Tuning a minibinder against a colicin D domain-containing protein

The binder covers a patch on a colicin D domain-containing protein from Mycobacterium persicum, made up of a helical face, some adjacent strand and a short proline-lysine loop. The helical face mixes tyrosines, alanines and a leucine with a polar asparagine-glutamate pair.

Target sequence, which may be one domain of the protein: MERKYYHAKDFGVTDSRGRAGFDAFDRAVKQVVNDPATMHIQGTYRGQPAIIDYNPKSGLCVIQTPDGRFISGWRLNYEQAAYVLNEGKLGGD

Starting binder, 93 residues: SIEEYFERAAEETKELFLRYIDIDPDDPKEVEFYYQLFYAVARRRAKMLLRKELGIDPDEIGFNEEEIRLLKKIAKRYFKKLIKKAKEKKEAQ

Predicted starting complex, target first:
Amino acid sequence: MERKYYHAKDFGVTDSRGRAGFDAFDRAVKQVVNDPATMHIQGTYRGQPAIIDYNPKSGLCVIQTPDGRFISGWRLNYEQAAYVLNEGKLGGD
Amino acid sequence: SIEEYFERAAEETKELFLRYIDIDPDDPKEVEFYYQLFYAVARRRAKMLLRKELGIDPDEIGFNEEEIRLLKKIAKRYFKKLIKKAKEKKEAQ
């Protein structure tokens, strides 16, 4: 969470960097992952196996290790979303 | 022909959206958002079909102005079919 907090604004988190902000970011990430509209795609991130959780209604994406540990997340542009939806890939091959 | 690849790409994108994406056909902002996503997905799909069939790297494929116009026309036609099905589903509740 802390290393990726610069993405928190995409998830609607505007708190200052700190405990409250990290907790809000963690909750927002979990809301995306648990949203029924979110697709859970077994693919790759930077060429490594990953679960890509993509919500087509918000454009938000969460990237997890195959065992469910948070890696990163942000709002995808249309080209990134097309790459995920067609190839299951983000951040390079 | 290039048109045949565009037709296949748009049809496959329509089937993907029908399976995984629930569009409210009565929300014009949502419809516009999903049209832009649909076009981006179909455009990437067309490039992938060209790689599979002709061995051309999708990241090196560029479409000229005439091809872009044709792809947009075809994508819009299949997206309208998708919206028509969404309206029928909503009315058949």

The binder's helix 2 lies along target Y78, A82, Y83, L85, N86 and E87. Its early turns and the preceding loop meet target P56 and K57, while helix 1 reaches target M39. All the structures and binding effects here are computed, and none has been measured. Mutations are always in the binder, and each set is made on the working design, meaning the best one so far.

1. Y20L, A40N and R44K come first. Y20 in helix 1 rests on target M39. In helix 2, A40 sits against target Y78, and R44 lies on Y83 and N86 while forming a salt bridge with E87. The binder with these mutations is predicted to underperform the start by a wide margin. No reliable bound structure emerges, so the cause can't be isolated, though a polar asparagine may fit poorly against the Y78 ring. The start remains the working design.

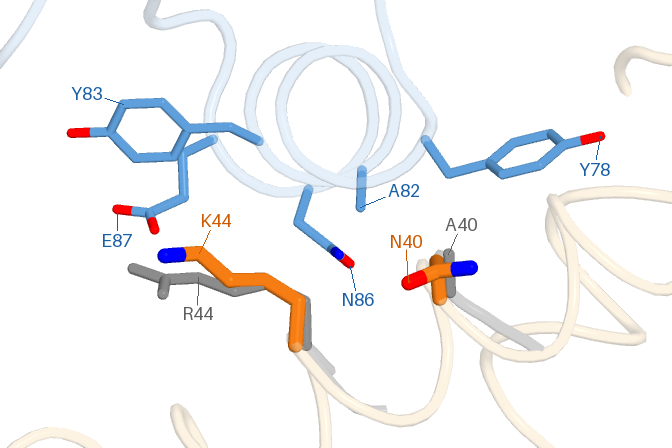
R44K and A40N near target Y78, Y83, N86 and E87, with old side chains gray, new ones orange and target residues blue. Only one of the repeated predictions is pictured each time, with dashes for its possible hydrogen bonds; the description keeps to bonds found in a majority of the models.

2. Y20V and M48L alter the helix 1 contact with target M39 and a helix 2 contact with target N86 and E87. Here's my read on the prediction: probably a gain in affinity. Both new residues keep the old partners. Compact, less flexible side chains may make the same contacts at lower cost, but either mutation could be responsible. Both are carried forward.

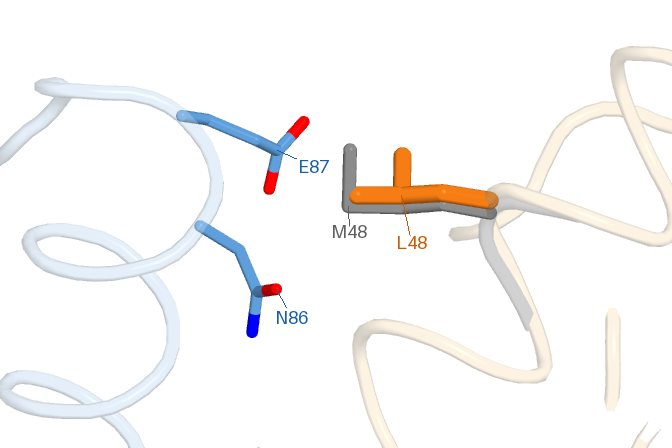
M48L beside target N86 and E87.

3. Y34W changes a helix 2 ring lying against target P56 and K57, and D59N changes a loop residue that grazes target Y83. This variant is modelled to engage the target less strongly than the working design does. W34 keeps both partners, while N59 makes no lasting contact. The indole may be too bulky here, although the contacts don't settle it. Neither mutation is kept.

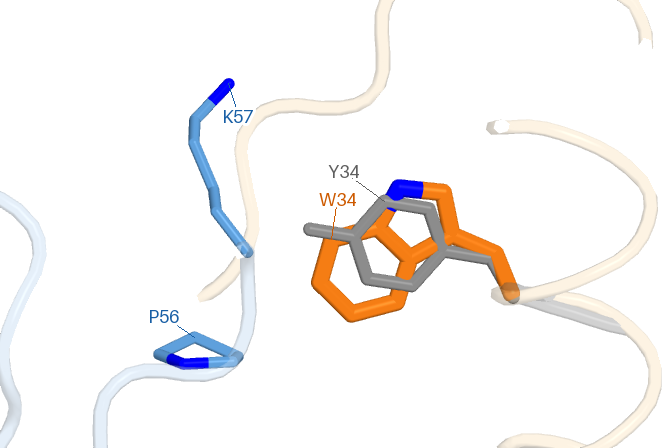
Y34W beside target P56 and K57.

4. Next are D22W, V41Y and R45Q. Loop residue D22 has a backbone hydrogen bond to target K57. In helix 2, V41 sits on target A82 and L85 with a backbone hydrogen bond to N86, and R45 also hydrogen-bonds to N86. The result is predicted to be a far looser binder than the working design, and it is dropped. Its placement is uncertain, but I suspect tyrosine is too large for the space valine fills.

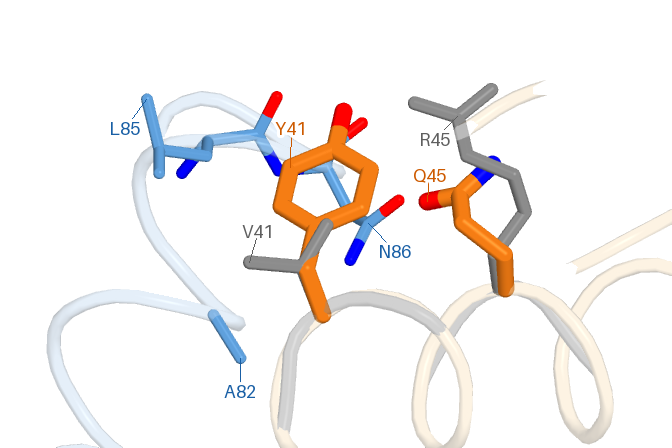
V41Y and R45Q laid onto the earlier design's pose, with target A82, L85 and N86.

5. F33Y, L37A and R45Q all fall in helix 2, where F33 touches target Y78, L37 spans target Y78 and L85, and R45 bonds to target N86. The binder with this trio is computed to fall far short of the working design. It has no dependable pose and is discarded. Alanine could leave a hole in the middle of the hydrophobic contact, though the other mutations may contribute.

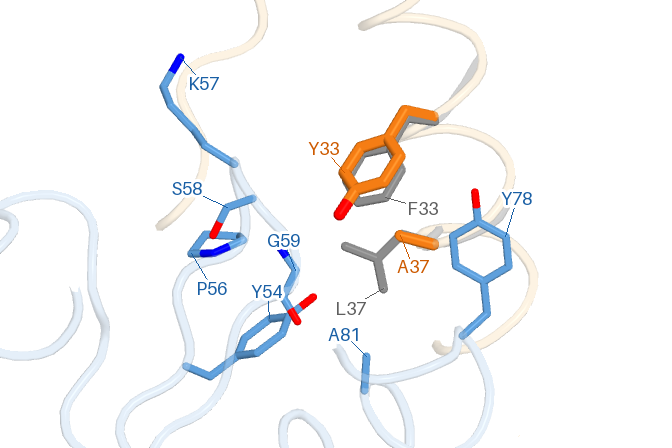
F33Y and L37A laid onto the earlier design's pose, near target Y54, P56, Y78 and A81.

6. I21M changes a single loop residue resting on target P56. My read on the modelling: probably no real difference in affinity. Methionine keeps P56 and also reaches target L85, but its flexibility may offset the added contact. I21 stays.

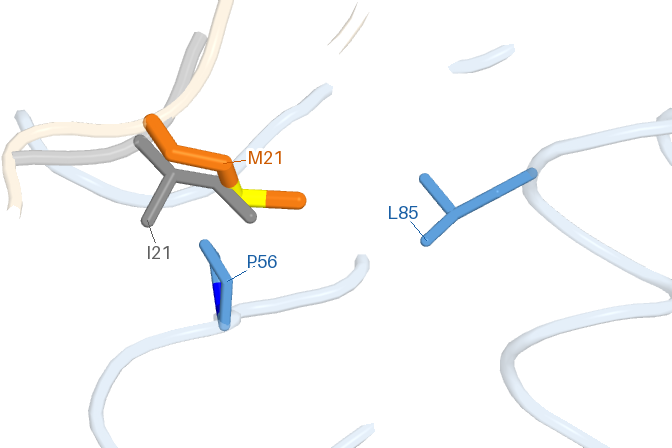
I21M with target P56 and L85.

7. Q36G and R45I replace helix 2 residues that lean on target Y78 and hydrogen-bond to target N86, respectively. The variant is predicted to engage the target far less strongly than the working design. It cannot be placed with confidence and is set aside. Glycine tends to destabilize helices and isoleucine's side chain can't hydrogen-bond, so either could matter.

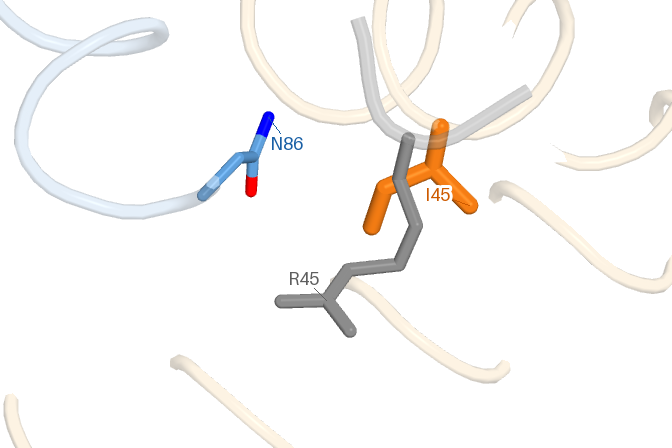
R45I beside target N86.

8. L37F and R44Q are under evaluation here, at the leucine spanning target Y78 and L85 and the arginine contacting target Y83, N86 and E87. The computed result is a much looser binder than the working design. With no trustworthy complex to inspect, I can only suggest that a rigid ring crowds position 37 or that the lost charge matters. The pair is dropped.

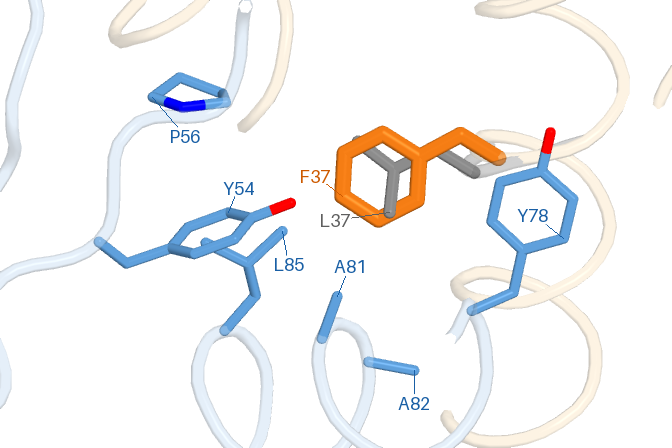
L37F among target Y54, P56, Y78, A81, A82 and L85.

9. I21V, E30D and Y34N shorten three side chains facing the target's loop. I21 touches target P56, E30 in helix 2 forms a salt bridge with target K57, and Y34 covers both. The binder with all three is predicted to roughly match the working design. D30 keeps the salt bridge, while V21 and N34 only brush P56, which suggests this edge tolerates lighter packing. None is adopted.

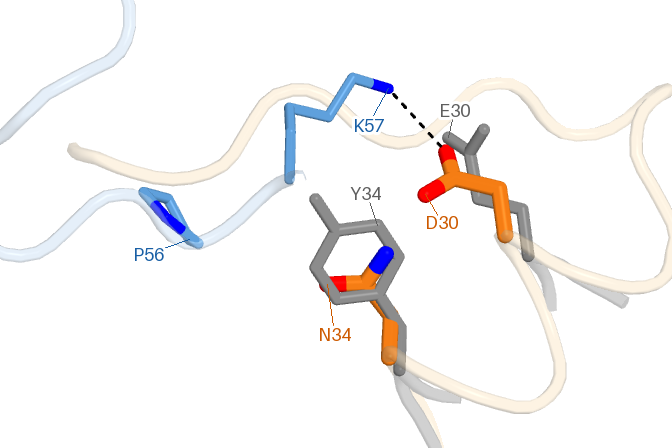
Y34N and E30D with target P56 and K57.

10. Y34F removes just the hydroxyl from the ring on target P56 and K57. Here's my read: probably a gain in predicted affinity. Phenylalanine keeps both contacts, so perhaps the benefit comes from no longer having to shield a polar group from water. F34 joins the working design.

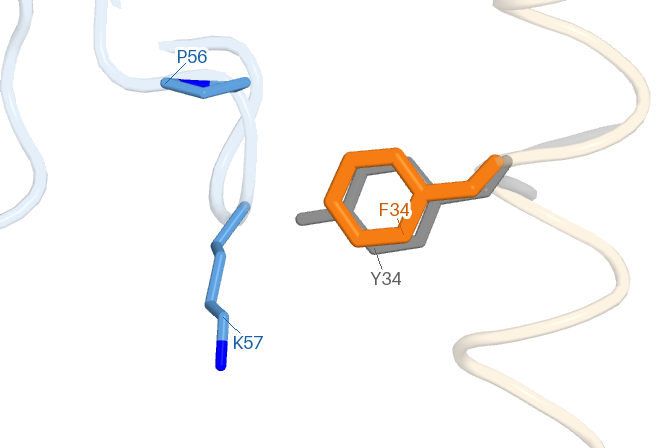
Y34F against target P56 and K57.

11. F34E and L37P replace that ring on target P56 and K57 and the leucine on target Y78 and L85. This variant is expected to engage the target far more weakly than the working design. No convincing pose is found, and neither mutation is kept. Proline probably disrupts helix 2, and glutamate may add to the damage by putting charge against a nonpolar contact.

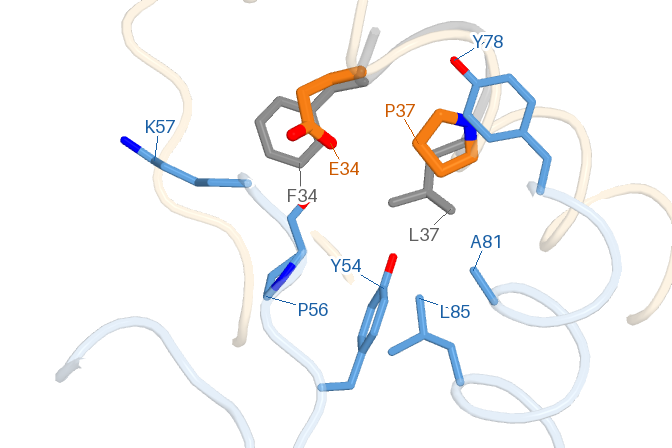
L37P and F34E laid onto the earlier design's pose, near target P56, K57, Y78 and L85.

12. K89R is in helix 3, where the lysine has no persistent contact with the target. The result is modelled as about as tight a binder as the working design. Arginine finds no partner either, which likely explains it. K89 stays.

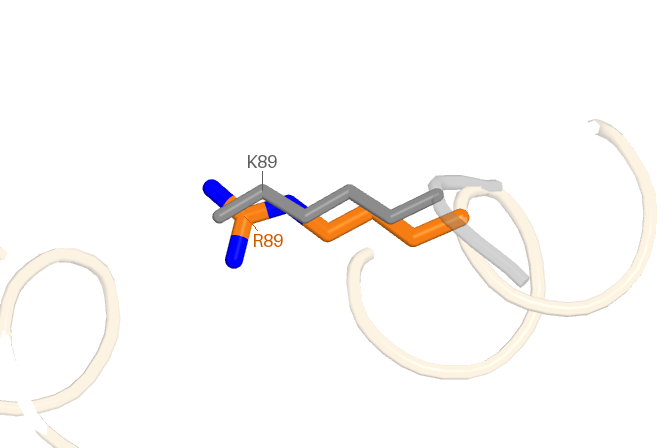
K89R, with no target residue close enough to draw.

13. A40S and V41I slightly enlarge two helix 2 residues. A40 faces target Y78, and V41 sits on target A82 and L85 with its backbone bond to N86. The binder with this pair is predicted to underperform the working design badly. Both positions keep their contacts, but binder L37 loses its hold on target L85. The fit may be so close that a little extra bulk displaces a neighbour. Both mutations are rejected.

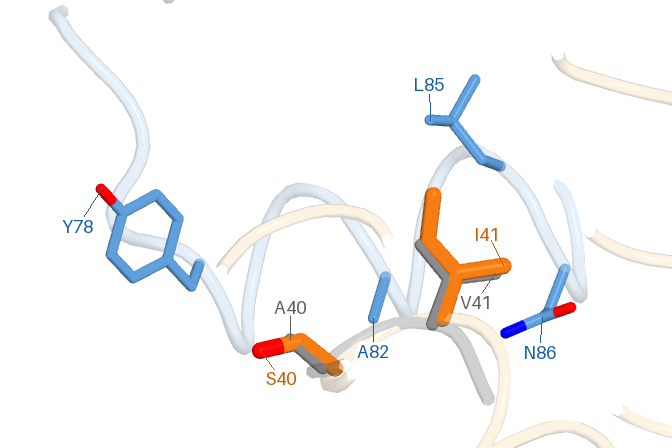
V41I and A40S with target Y78, A82, L85 and N86.

14. F33Y and R45Y put tyrosines in place of the ring on target Y78 and the arginine bonded to target N86. My read on the computed affinity: probably no real difference. Y33 keeps Y78 and gains a hydrogen bond to the backbone of target P56. However, Y45 only skims N86, and binder L48 loses contact with it. Gains and losses may cancel, and the working design is unchanged.

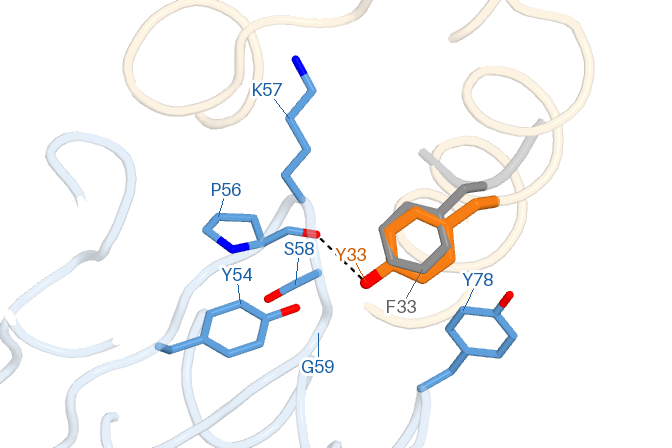
F33Y near target Y54, P56, K57 and Y78.

15. L16F, F33H and R44Q come together. L16 in helix 1 just reaches target L85, F33 rests on target Y78, and R44 lies on target Y83 and N86 with its salt bridge to E87. The variant is predicted to engage the target more strongly than the working design, and all three are carried forward. F16 now packs against L85. H33 touches target K57 and Y78 and hydrogen-bonds to both Y78 and the P56 backbone. Q44 rests on target A82 and Y83 and hydrogen-bonds to E87. Together these plausibly outweigh the loss of the salt bridges from binder R44 and E30, though no single mutation can take the credit. Since R44Q is tolerated here, L37F becomes the likelier culprit in design 8.

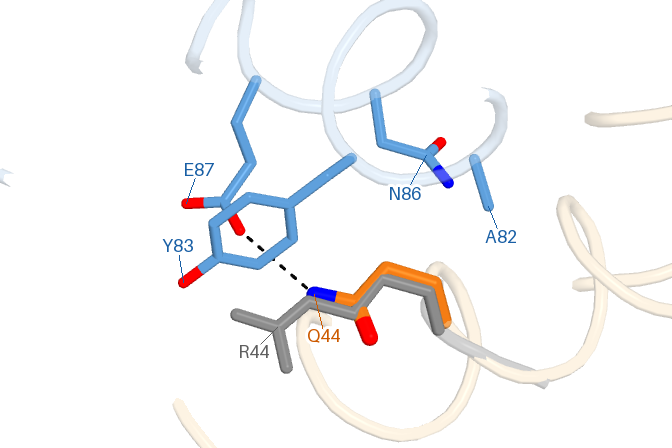
R44Q with target A82, Y83, N86 and E87.

16. E4R reverses a charge in helix 1, at a position with no stable target contact. The resulting binder is predicted to be about as tight as the working design. R4 also stays out of the interface, so the charge presumably matters little. E4 is retained.

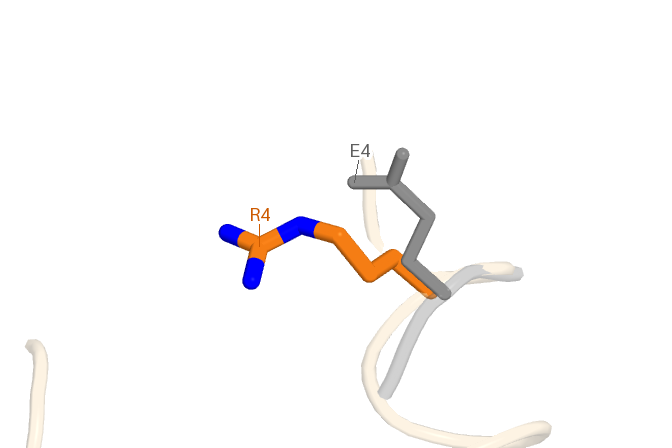
E4R, with no target residue near enough to show.

17. D22L, H33Y and L37W change a loop residue grazing target K57, the histidine bridging target P56 and Y78, and the leucine on target Y78 and L85. The binder with these is predicted to do far worse than the working design. It has no reliable pose and is dropped. Tyrosine at 33 was tolerated in design 14, so I mainly suspect the bulky tryptophan, though that is not isolated.

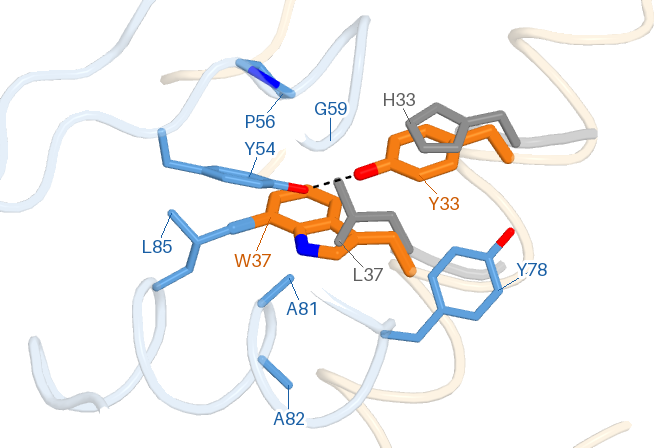
L37W and H33Y near target Y54, P56, Y78, A81 and L85.

The best overall is design 15, which carries L16F, Y20V, F33H, Y34F, R44Q and M48L and is predicted to bind far better than the start, in a confidently modelled complex.

Final sequence: SIEEYFERAAEETKEFFLRVIDIDPDDPKEVEHFYQLFYAVARQRAKLLLRKELGIDPDEIGFNEEEIRLLKKIAKRYFKKLIKKAKEKKEAQ

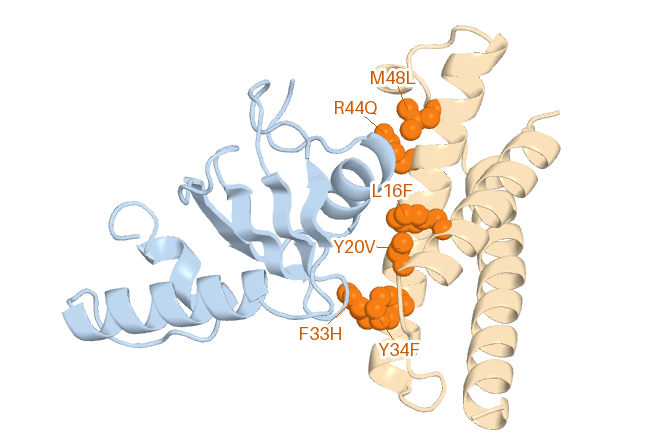
The whole final complex, with the target pale blue, the binder pale orange and side chains that differ from the start as orange spheres.

The predictions favor an intact helix 2 with a closely fitted centre: leucine at 37, alanine at 40 and valine at 41 against target Y78, A82 and L85. Every design that alters this centre fares far worse, although each carries more than one mutation. Around it, the favored combination has phenylalanine at 16 on target L85, a hydrogen-bonding histidine at 33 between target P56 and Y78, Q36 on target Y78, and phenylalanine at 34 on target P56 and K57. Toward target N86 and E87, it uses hydrogen-bond donors at 44 and 45 and leucine at 48.

Salt bridges appear dispensable, position 21 tolerates other aliphatic side chains, and the mutations tried away from the interface bring no predicted benefit. What the predictions suggest avoiding is extra bulk or a cavity in the centre, glycine or proline in helix 2, and probably tryptophan at 34.